Binder side chains against Stage V sporulation protein S

Target, Stage V sporulation protein S: MEVLKVSAKSKPKSVAGALAAVLREKSSAEIQAVGAGAVNQAVKAIAIARGFVAPNGIDLIAIPAFSEIEIDGETRTAIKFIVEPR

Starting minibinder, 92 residues: SILMNQINQLAVQADALFVIAIQYFYASGGGDQEALDLADQADDVENDAGELADDLAETGDEKKARKELKKLQKRYKKVEKKVKKYVKRANQ

Backbone model:
């Protein structure tokens, strides 16, 4: 289980490359995003990754869900994306 | 404020360039590196505009924000020109 943490400052092309690399070798990946900016970059990254893995015959889906994570003793609500081949 | 609205509008404009470029990337089956590079450049402008908006909201430093906005507007125009040139070639 590979988890990719995305922030509002993440580059979608870079995250997409990491995501594609994981999905070429494993059956799924998880992306965690806290805040609207991070969610935007995560969605863009997933969209770009679909282009990266299409030549490999891989067609990705993403399943959004709410997640709670702990950062420095504080609980924060995050959105996670479970990304896997269709 | 007027300045904050200008910054946010630049982000919207850059996002529109991203959408145009990424559609060509998809149409190529994921092989068009030029389209992807243009989308990346547009996303960089959008992201930097978002960071500028956040910085202005935190500091209130309008003089600095106006200088940074001018720089971003110049970058936007360069990317816009590249996207328009690319689209013209792609439709020939």
């Amino acid at each position: 289980m590979e988890v990719l943490k995305v922030s509002a400052k993440s580059k979608p092309k870079s995250v997409a490359g990491a995501l594609a690399a994981v999905l070429r070798e494993k059956s799924s990946a998880e992306i965690q995003a806290v805040g609207a900016g991070a969610v935007n970059q995560a969605v863009k990254a997933i969209a770009i990754a679909r282009g990266f893995v299409a030549p490999n015959g891989i067609d990705l889906i993403a399943i959004p869900a709410f997640s709670e994570i702990e950062i420095d003793g504080e609980t924060r609500t995050a959105i996670k994306f479970i990304v896997e081949p269709r | 404020s007027i300045l904050m609205n200008q910054i946010n509008q630049l982000a919207v404009q850059a996002d529109a360039l991203f959408v145009i470029a990424i559609q060509y990337f998809y149409a190529s089956g994921g092989g068009d590196q030029e389209a992807l590079d243009l989308a990346d450049q547009a996303d960089d402008v959008e992201n930097d505009a978002g960071e500028l908006a956040d910085d202005l909201a935190e500091t209130g430093d309008e003089k600095k924000a106006r200088k940074e906005l001018k720089k971003l507007q110049k970058r936007y125009k360069k990317v816009e020109k590249k996207v328009k040139k690319y689209v013209k070639r792609a439709n020939q």

The site on the target includes Ala8, Lys9 and Lys11 in loops, and Pro12, Lys13, Asn40, Gln41, Lys44, Ala47, Ile48, Arg50, Gly51, Phe52, Ala54 and Pro55 in helices. The binder faces it with helices 1 and 2.

All structures and binding effects here are computed predictions, not measurements. Each mutant makes one change to the reference, the best design so far, and is compared with it. The starting design is the first reference.

Is the aspartate 40 to tryptophan mutant worse at binding the target than the reference?

Result: Yes, it is predicted to be worse. Asp40, on binder helix 2, rests against target Lys13, whereas the mutant cannot be placed reliably. The bulky indole may be hard to accommodate here.

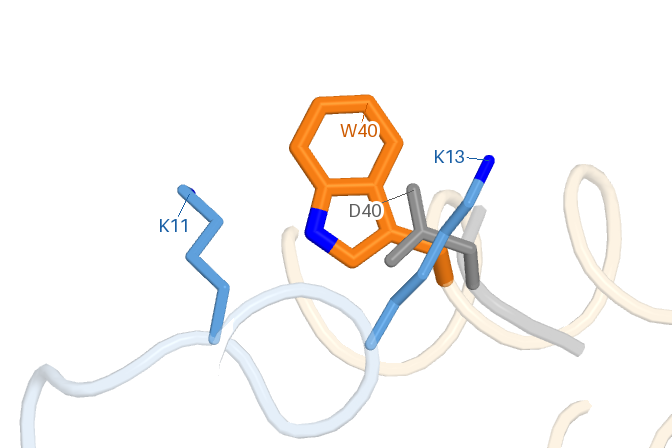
Aspartate 40 to tryptophan, with the old side chain gray, the new one orange, and target Lys11 and Lys13 blue. Here and below, any dashes link polar atoms that lie close in one sampled model; the text goes by what most predictions agree on, which may be fewer bonds.

Judge the glutamate 51 to aspartate mutant: does binding drop?

Result: No, predicted binding holds steady, and the reference stays. Glu51 on helix 2 only grazes target Lys9. The shorter aspartate forms a salt bridge with that lysine, but to no evident advantage.

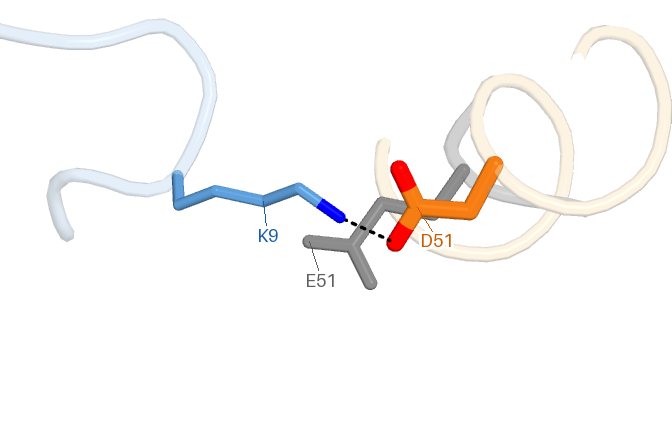
Glutamate 51 to aspartate, beside target Lys9.

What does leucine 36 to asparagine do to complex formation?

Result: Complex formation is predicted to be disfavoured. Leu36 on helix 2 lies against target Lys13, Ile48 and Phe52, and with asparagine the binding geometry is uncertain. A polar amide probably suits this largely nonpolar patch poorly.

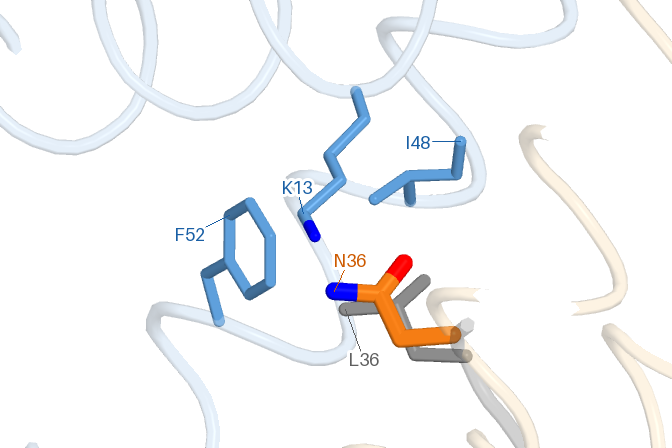
Leucine 36 to asparagine, with target Lys13, Ile48 and Phe52.

Does the aspartate 43 to phenylalanine mutant bind less well than the reference?

Result: Yes, it is computed to be worse. Asp43 on helix 2 touches target Pro12, hydrogen-bonds to Gln41 and pairs with the charge of Lys44. Phenylalanine gives no dependable arrangement, perhaps because its ring crowds these neighbours.

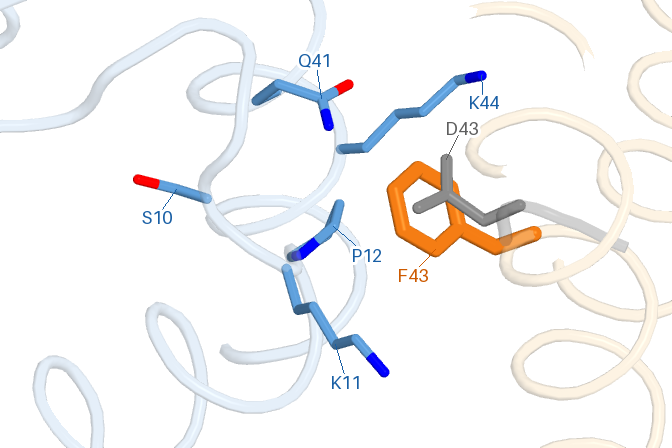
Aspartate 43 to phenylalanine, near target Pro12, Gln41 and Lys44.

Consider phenylalanine 25 to asparagine: does binding drop?

Result: Yes, predicted binding drops. Phe25 on helix 1 covers target Gly51 and Phe52, while the mutant's placement is unclear. Glycine leaves the helix surface exposed, and a broad ring likely covers it better than a small amide.

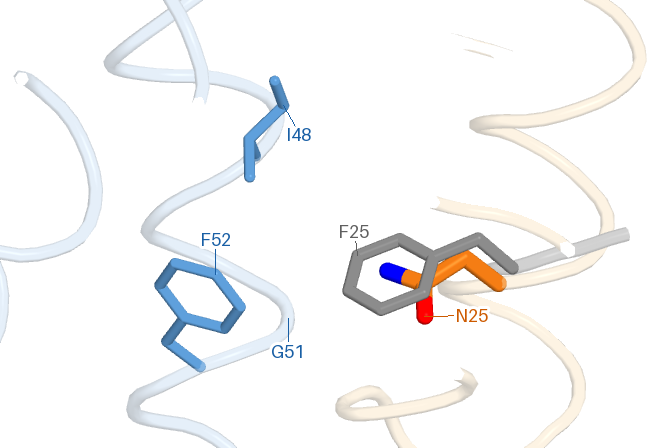
Phenylalanine 25 to asparagine, with target Ile48, Gly51 and Phe52.

How does aspartate 43 to tyrosine affect complex formation?

Result: It is predicted to be disfavoured. No trustworthy fit emerges to replace the aspartate's contacts with target Pro12, Gln41 and Lys44. Adding a hydroxyl does not rescue the ring, which suggests that bulk is the difficulty.

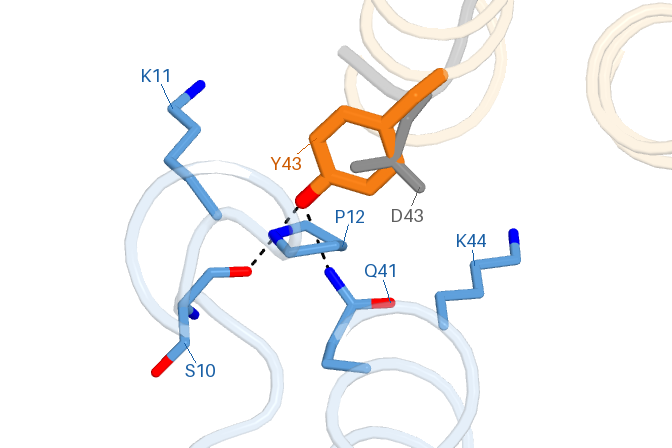
Aspartate 43 to tyrosine, near target Pro12, Gln41 and Lys44.

Is the isoleucine 22 to valine mutant a weaker binder than the reference?

Result: No, it is predicted to be better, and it becomes the reference. Both side chains at this helix 1 position only brush target Ile48. Valine is one carbon smaller, but the contacts do not explain the gain.

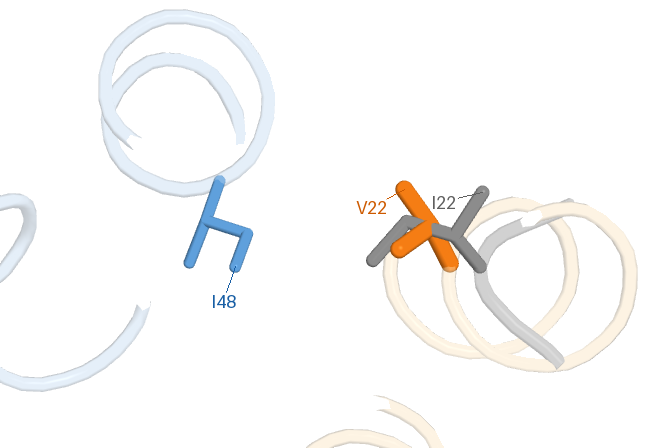
Isoleucine 22 to valine, beside target Ile48.

Judge glutamate 51 to glutamine: does binding fall?

Result: No, modelled binding holds steady, and Glu51 stays. In the current reference, it lies along target Lys9 and forms a salt bridge, while neutral glutamine hardly reaches that lysine. This charge pair appears to contribute little.

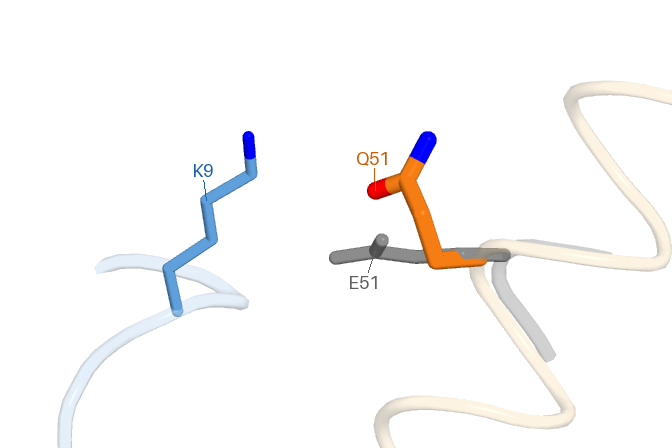
Glutamate 51 to glutamine, beside target Lys9.

What is the effect of aspartate 44 to glutamine on complex formation?

Result: It is predicted to be essentially unaffected, so the change is not kept. Binder Asp44 on helix 2 forms a salt bridge with target Lys11, which glutamine merely skims. Water may compete for these charges, leaving the pair little net value.

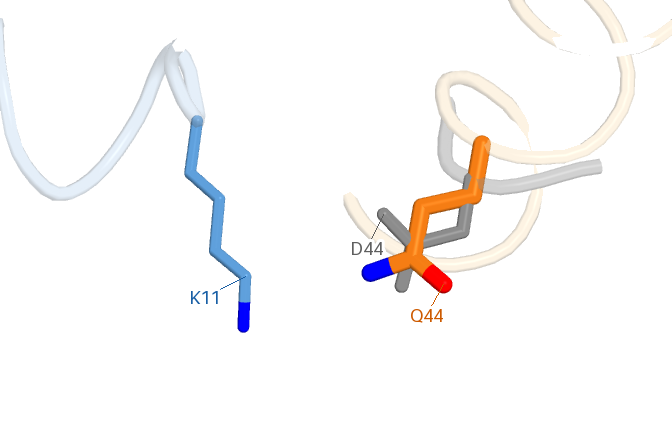
Aspartate 44 to glutamine, beside target Lys11.

Is the tyrosine 26 to histidine mutant worse at binding than the reference?

Result: No, it is predicted to be better and is carried forward. Tyr26 on helix 1 sits against target Ala47 and Gly51 and hydrogen-bonds to the Ala47 backbone. Histidine keeps that bond without the packing, so a smaller hydrogen-bond donor may fit more comfortably.

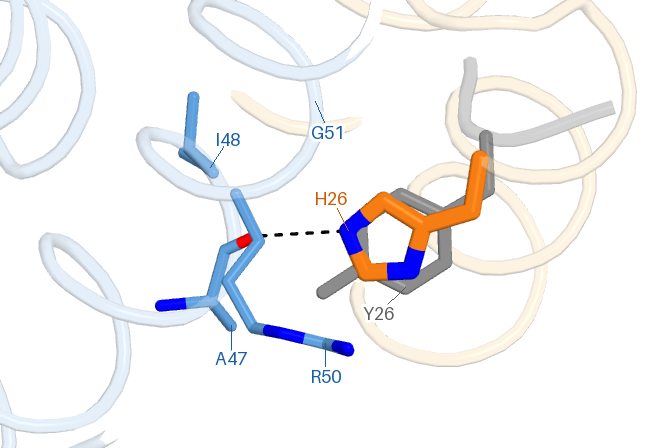
Tyrosine 26 to histidine, with target Ala47, Ile48, Arg50 and Gly51.

Consider aspartate 15 to phenylalanine: does binding drop?

Result: No, predicted binding climbs, and Phe15 joins the reference. This helix 1 position gives up a salt bridge with target Lys44, and the ring makes no consistent target contact in this mutant. Binder Glu46 gains a hydrogen bond to target Asn40, so the benefit could be indirect, but its cause is unclear.

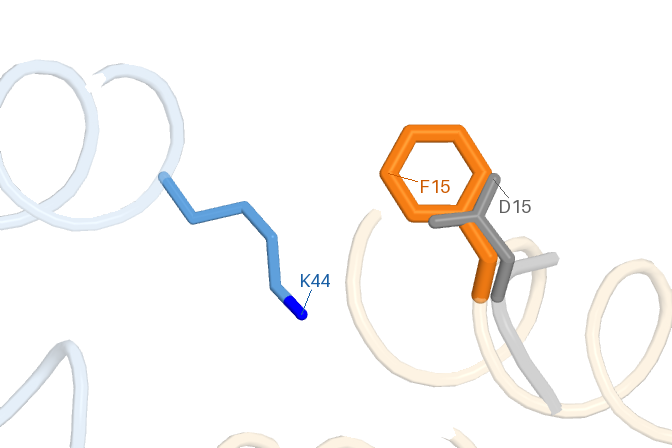
Aspartate 15 to phenylalanine, beside target Lys44.

What does aspartate 43 to serine do to complex formation?

Result: Complex formation is predicted to be favoured, and serine is kept. A hydrogen bond to target Lys44 replaces the salt bridge, and the contacts with target Pro12 and Gln41 go. Binder Asp40 also comes to rest against target Lys13. Given how both aromatic replacements fare, position 43 seems to suit a small polar group that need not be charged.

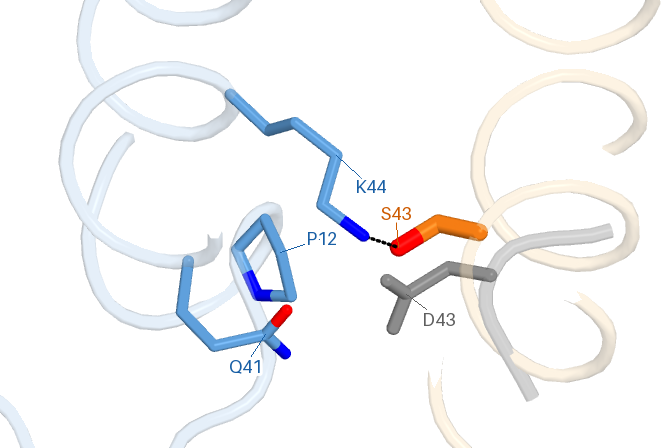
Aspartate 43 to serine, with target Pro12, Gln41 and Lys44.

Does the histidine 26 to phenylalanine mutant bind less well than the reference?

Result: Yes, it is predicted to be far worse, and its position on the target is unresolved. Unlike histidine and tyrosine, phenylalanine has no side-chain donor for the backbone of target Ala47. That hydrogen bond probably matters more than having a ring.

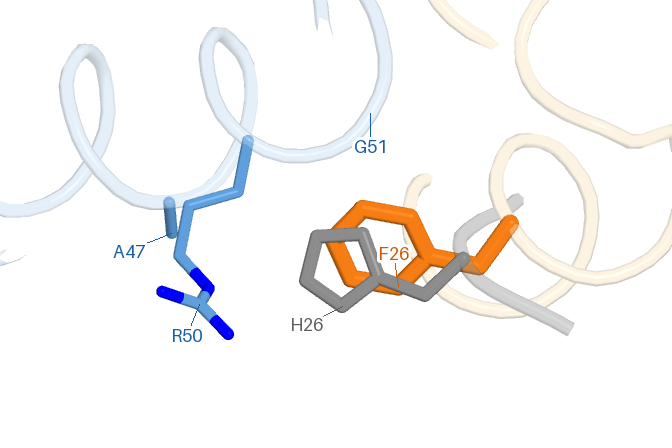
Histidine 26 to phenylalanine, with target Ala47, Arg50 and Gly51.

Judge phenylalanine 25 to isoleucine: does binding fall?

Result: Yes, computed binding drops. The ring's packing against target Gly51 and Phe52 gives way to glancing contact with Ile48 and Phe52. Binder His26 gains contact with target Gly51, but binder Asp40 loses its hold on target Lys11 and Lys13. Since asparagine also fares worse, a flat aromatic shape seems to matter beyond hydrophobicity.

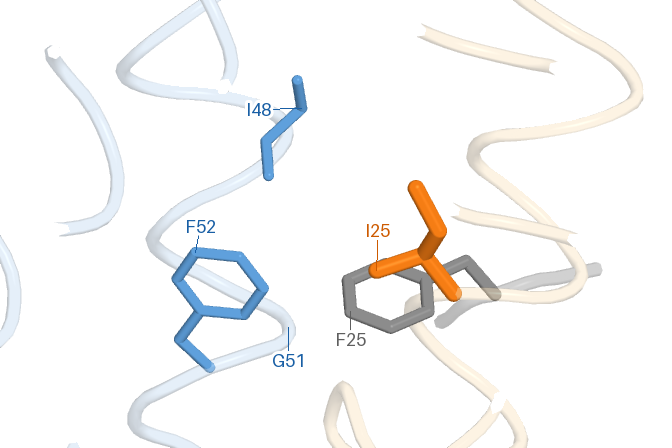
Phenylalanine 25 to isoleucine, with target Ile48, Gly51 and Phe52.

How does aspartate 40 to glutamine affect complex formation?

Result: It is predicted to stay about the same, and Asp40 remains. Glutamine loses the salt bridge with target Lys11 but still lies against Lys13 and adds a hydrogen bond to its backbone. One polar interaction plausibly offsets the other.

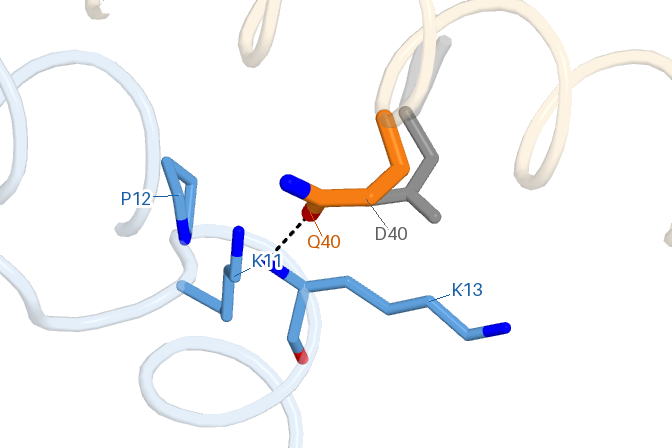
Aspartate 40 to glutamine, with target Lys11, Pro12 and Lys13.

Is the histidine 26 to asparagine mutant a weaker binder than the reference?

Result: No, it is predicted to be equivalent, and His26 stays. Asparagine preserves the backbone hydrogen bond to target Ala47 and also bonds to the Gly51 backbone, while binder Val22 settles against Ala47. This supports the idea that position 26 needs a donor and can do without a ring.

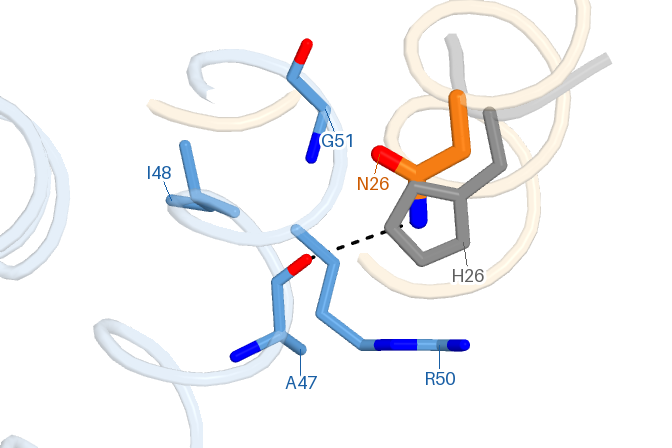
Histidine 26 to asparagine, with target Ala47, Ile48, Arg50 and Gly51.

Consider glutamate 46 to proline: does binding drop?

Result: Yes, predicted binding drops sharply. Glu46 on helix 2 hydrogen-bonds to target Asn40 and both lies against and forms a salt bridge with Lys44, which proline scarcely meets. Binder Val22 gains contact with target Ala47, but the links from binder Asp40 to target Lys11 and binder Ser43 to target Lys44 disappear. Proline lacks a backbone NH and may distort the helix, an effect that cannot be separated here from losing the glutamate.

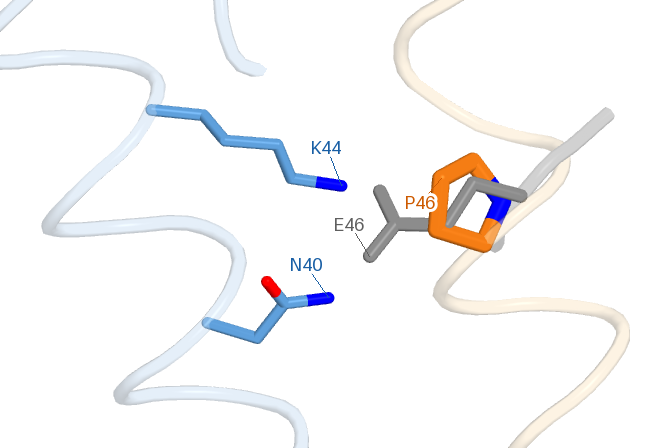
Glutamate 46 to proline, with target Asn40 and Lys44.

What does aspartate 40 to tryptophan do to complex formation in the current reference?

Result: It is again predicted to be disfavoured. The indole now lies against target Pro12, Lys13 and Ile48. Binder Leu36 gains contact with Ile48, and binder Asn47 a hydrogen bond to target Lys44. However, binder positions 40 and 44 both lose their salt bridges with target Lys11. Glutamine is tolerated at either position, so bulk or the combined loss is a likelier cause than either missing bridge alone.

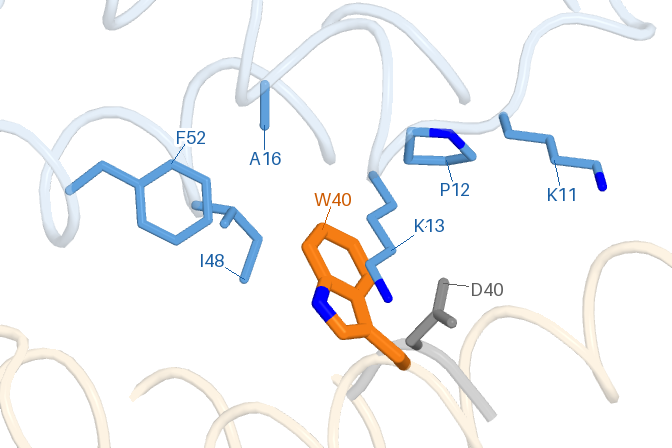
Aspartate 40 to tryptophan, near target Lys11, Pro12, Lys13 and Ile48.

The best design overall combines isoleucine 22 to valine, tyrosine 26 to histidine, aspartate 15 to phenylalanine and aspartate 43 to serine. It is predicted to bind far better than the start, with a confidently modelled interface.

Final sequence: SILMNQINQLAVQAFALFVIAVQYFHASGGGDQEALDLADQASDVENDAGELADDLAETGDEKKARKELKKLQKRYKKVEKKVKKYVKRANQ

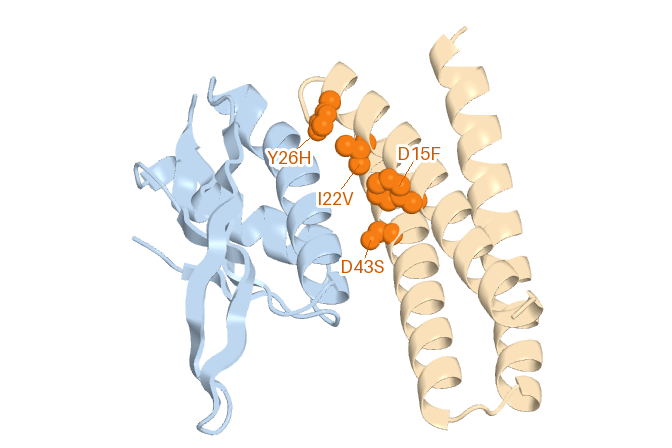
The whole final complex, with the target pale blue, the binder pale orange and the side chains that differ from the start as orange spheres.

On binder helix 1, the predictions favour an aromatic ring at position 25 over target Gly51 and Phe52, and a compact donor at 26, histidine or asparagine, for the backbone of target Ala47. They also prefer valine at 22 and phenylalanine at 15, for less clear reasons. In the final model, binder Phe15 rests against target Lys44, as does Phe18, which also meets target Ile48 but is never varied.

On helix 2, they favour nonpolar leucine at 36, aspartate or glutamine at 40, a small polar residue such as serine at 43, and glutamate over proline at 46, facing target Asn40 and Lys44. Although the site is rich in lysine, the charges at binder positions 44 and 51 each appear dispensable. The predictions argue against large rings at 40 or 43, asparagine at 36, giving up the ring at 25 or the donor at 26, and proline at 46.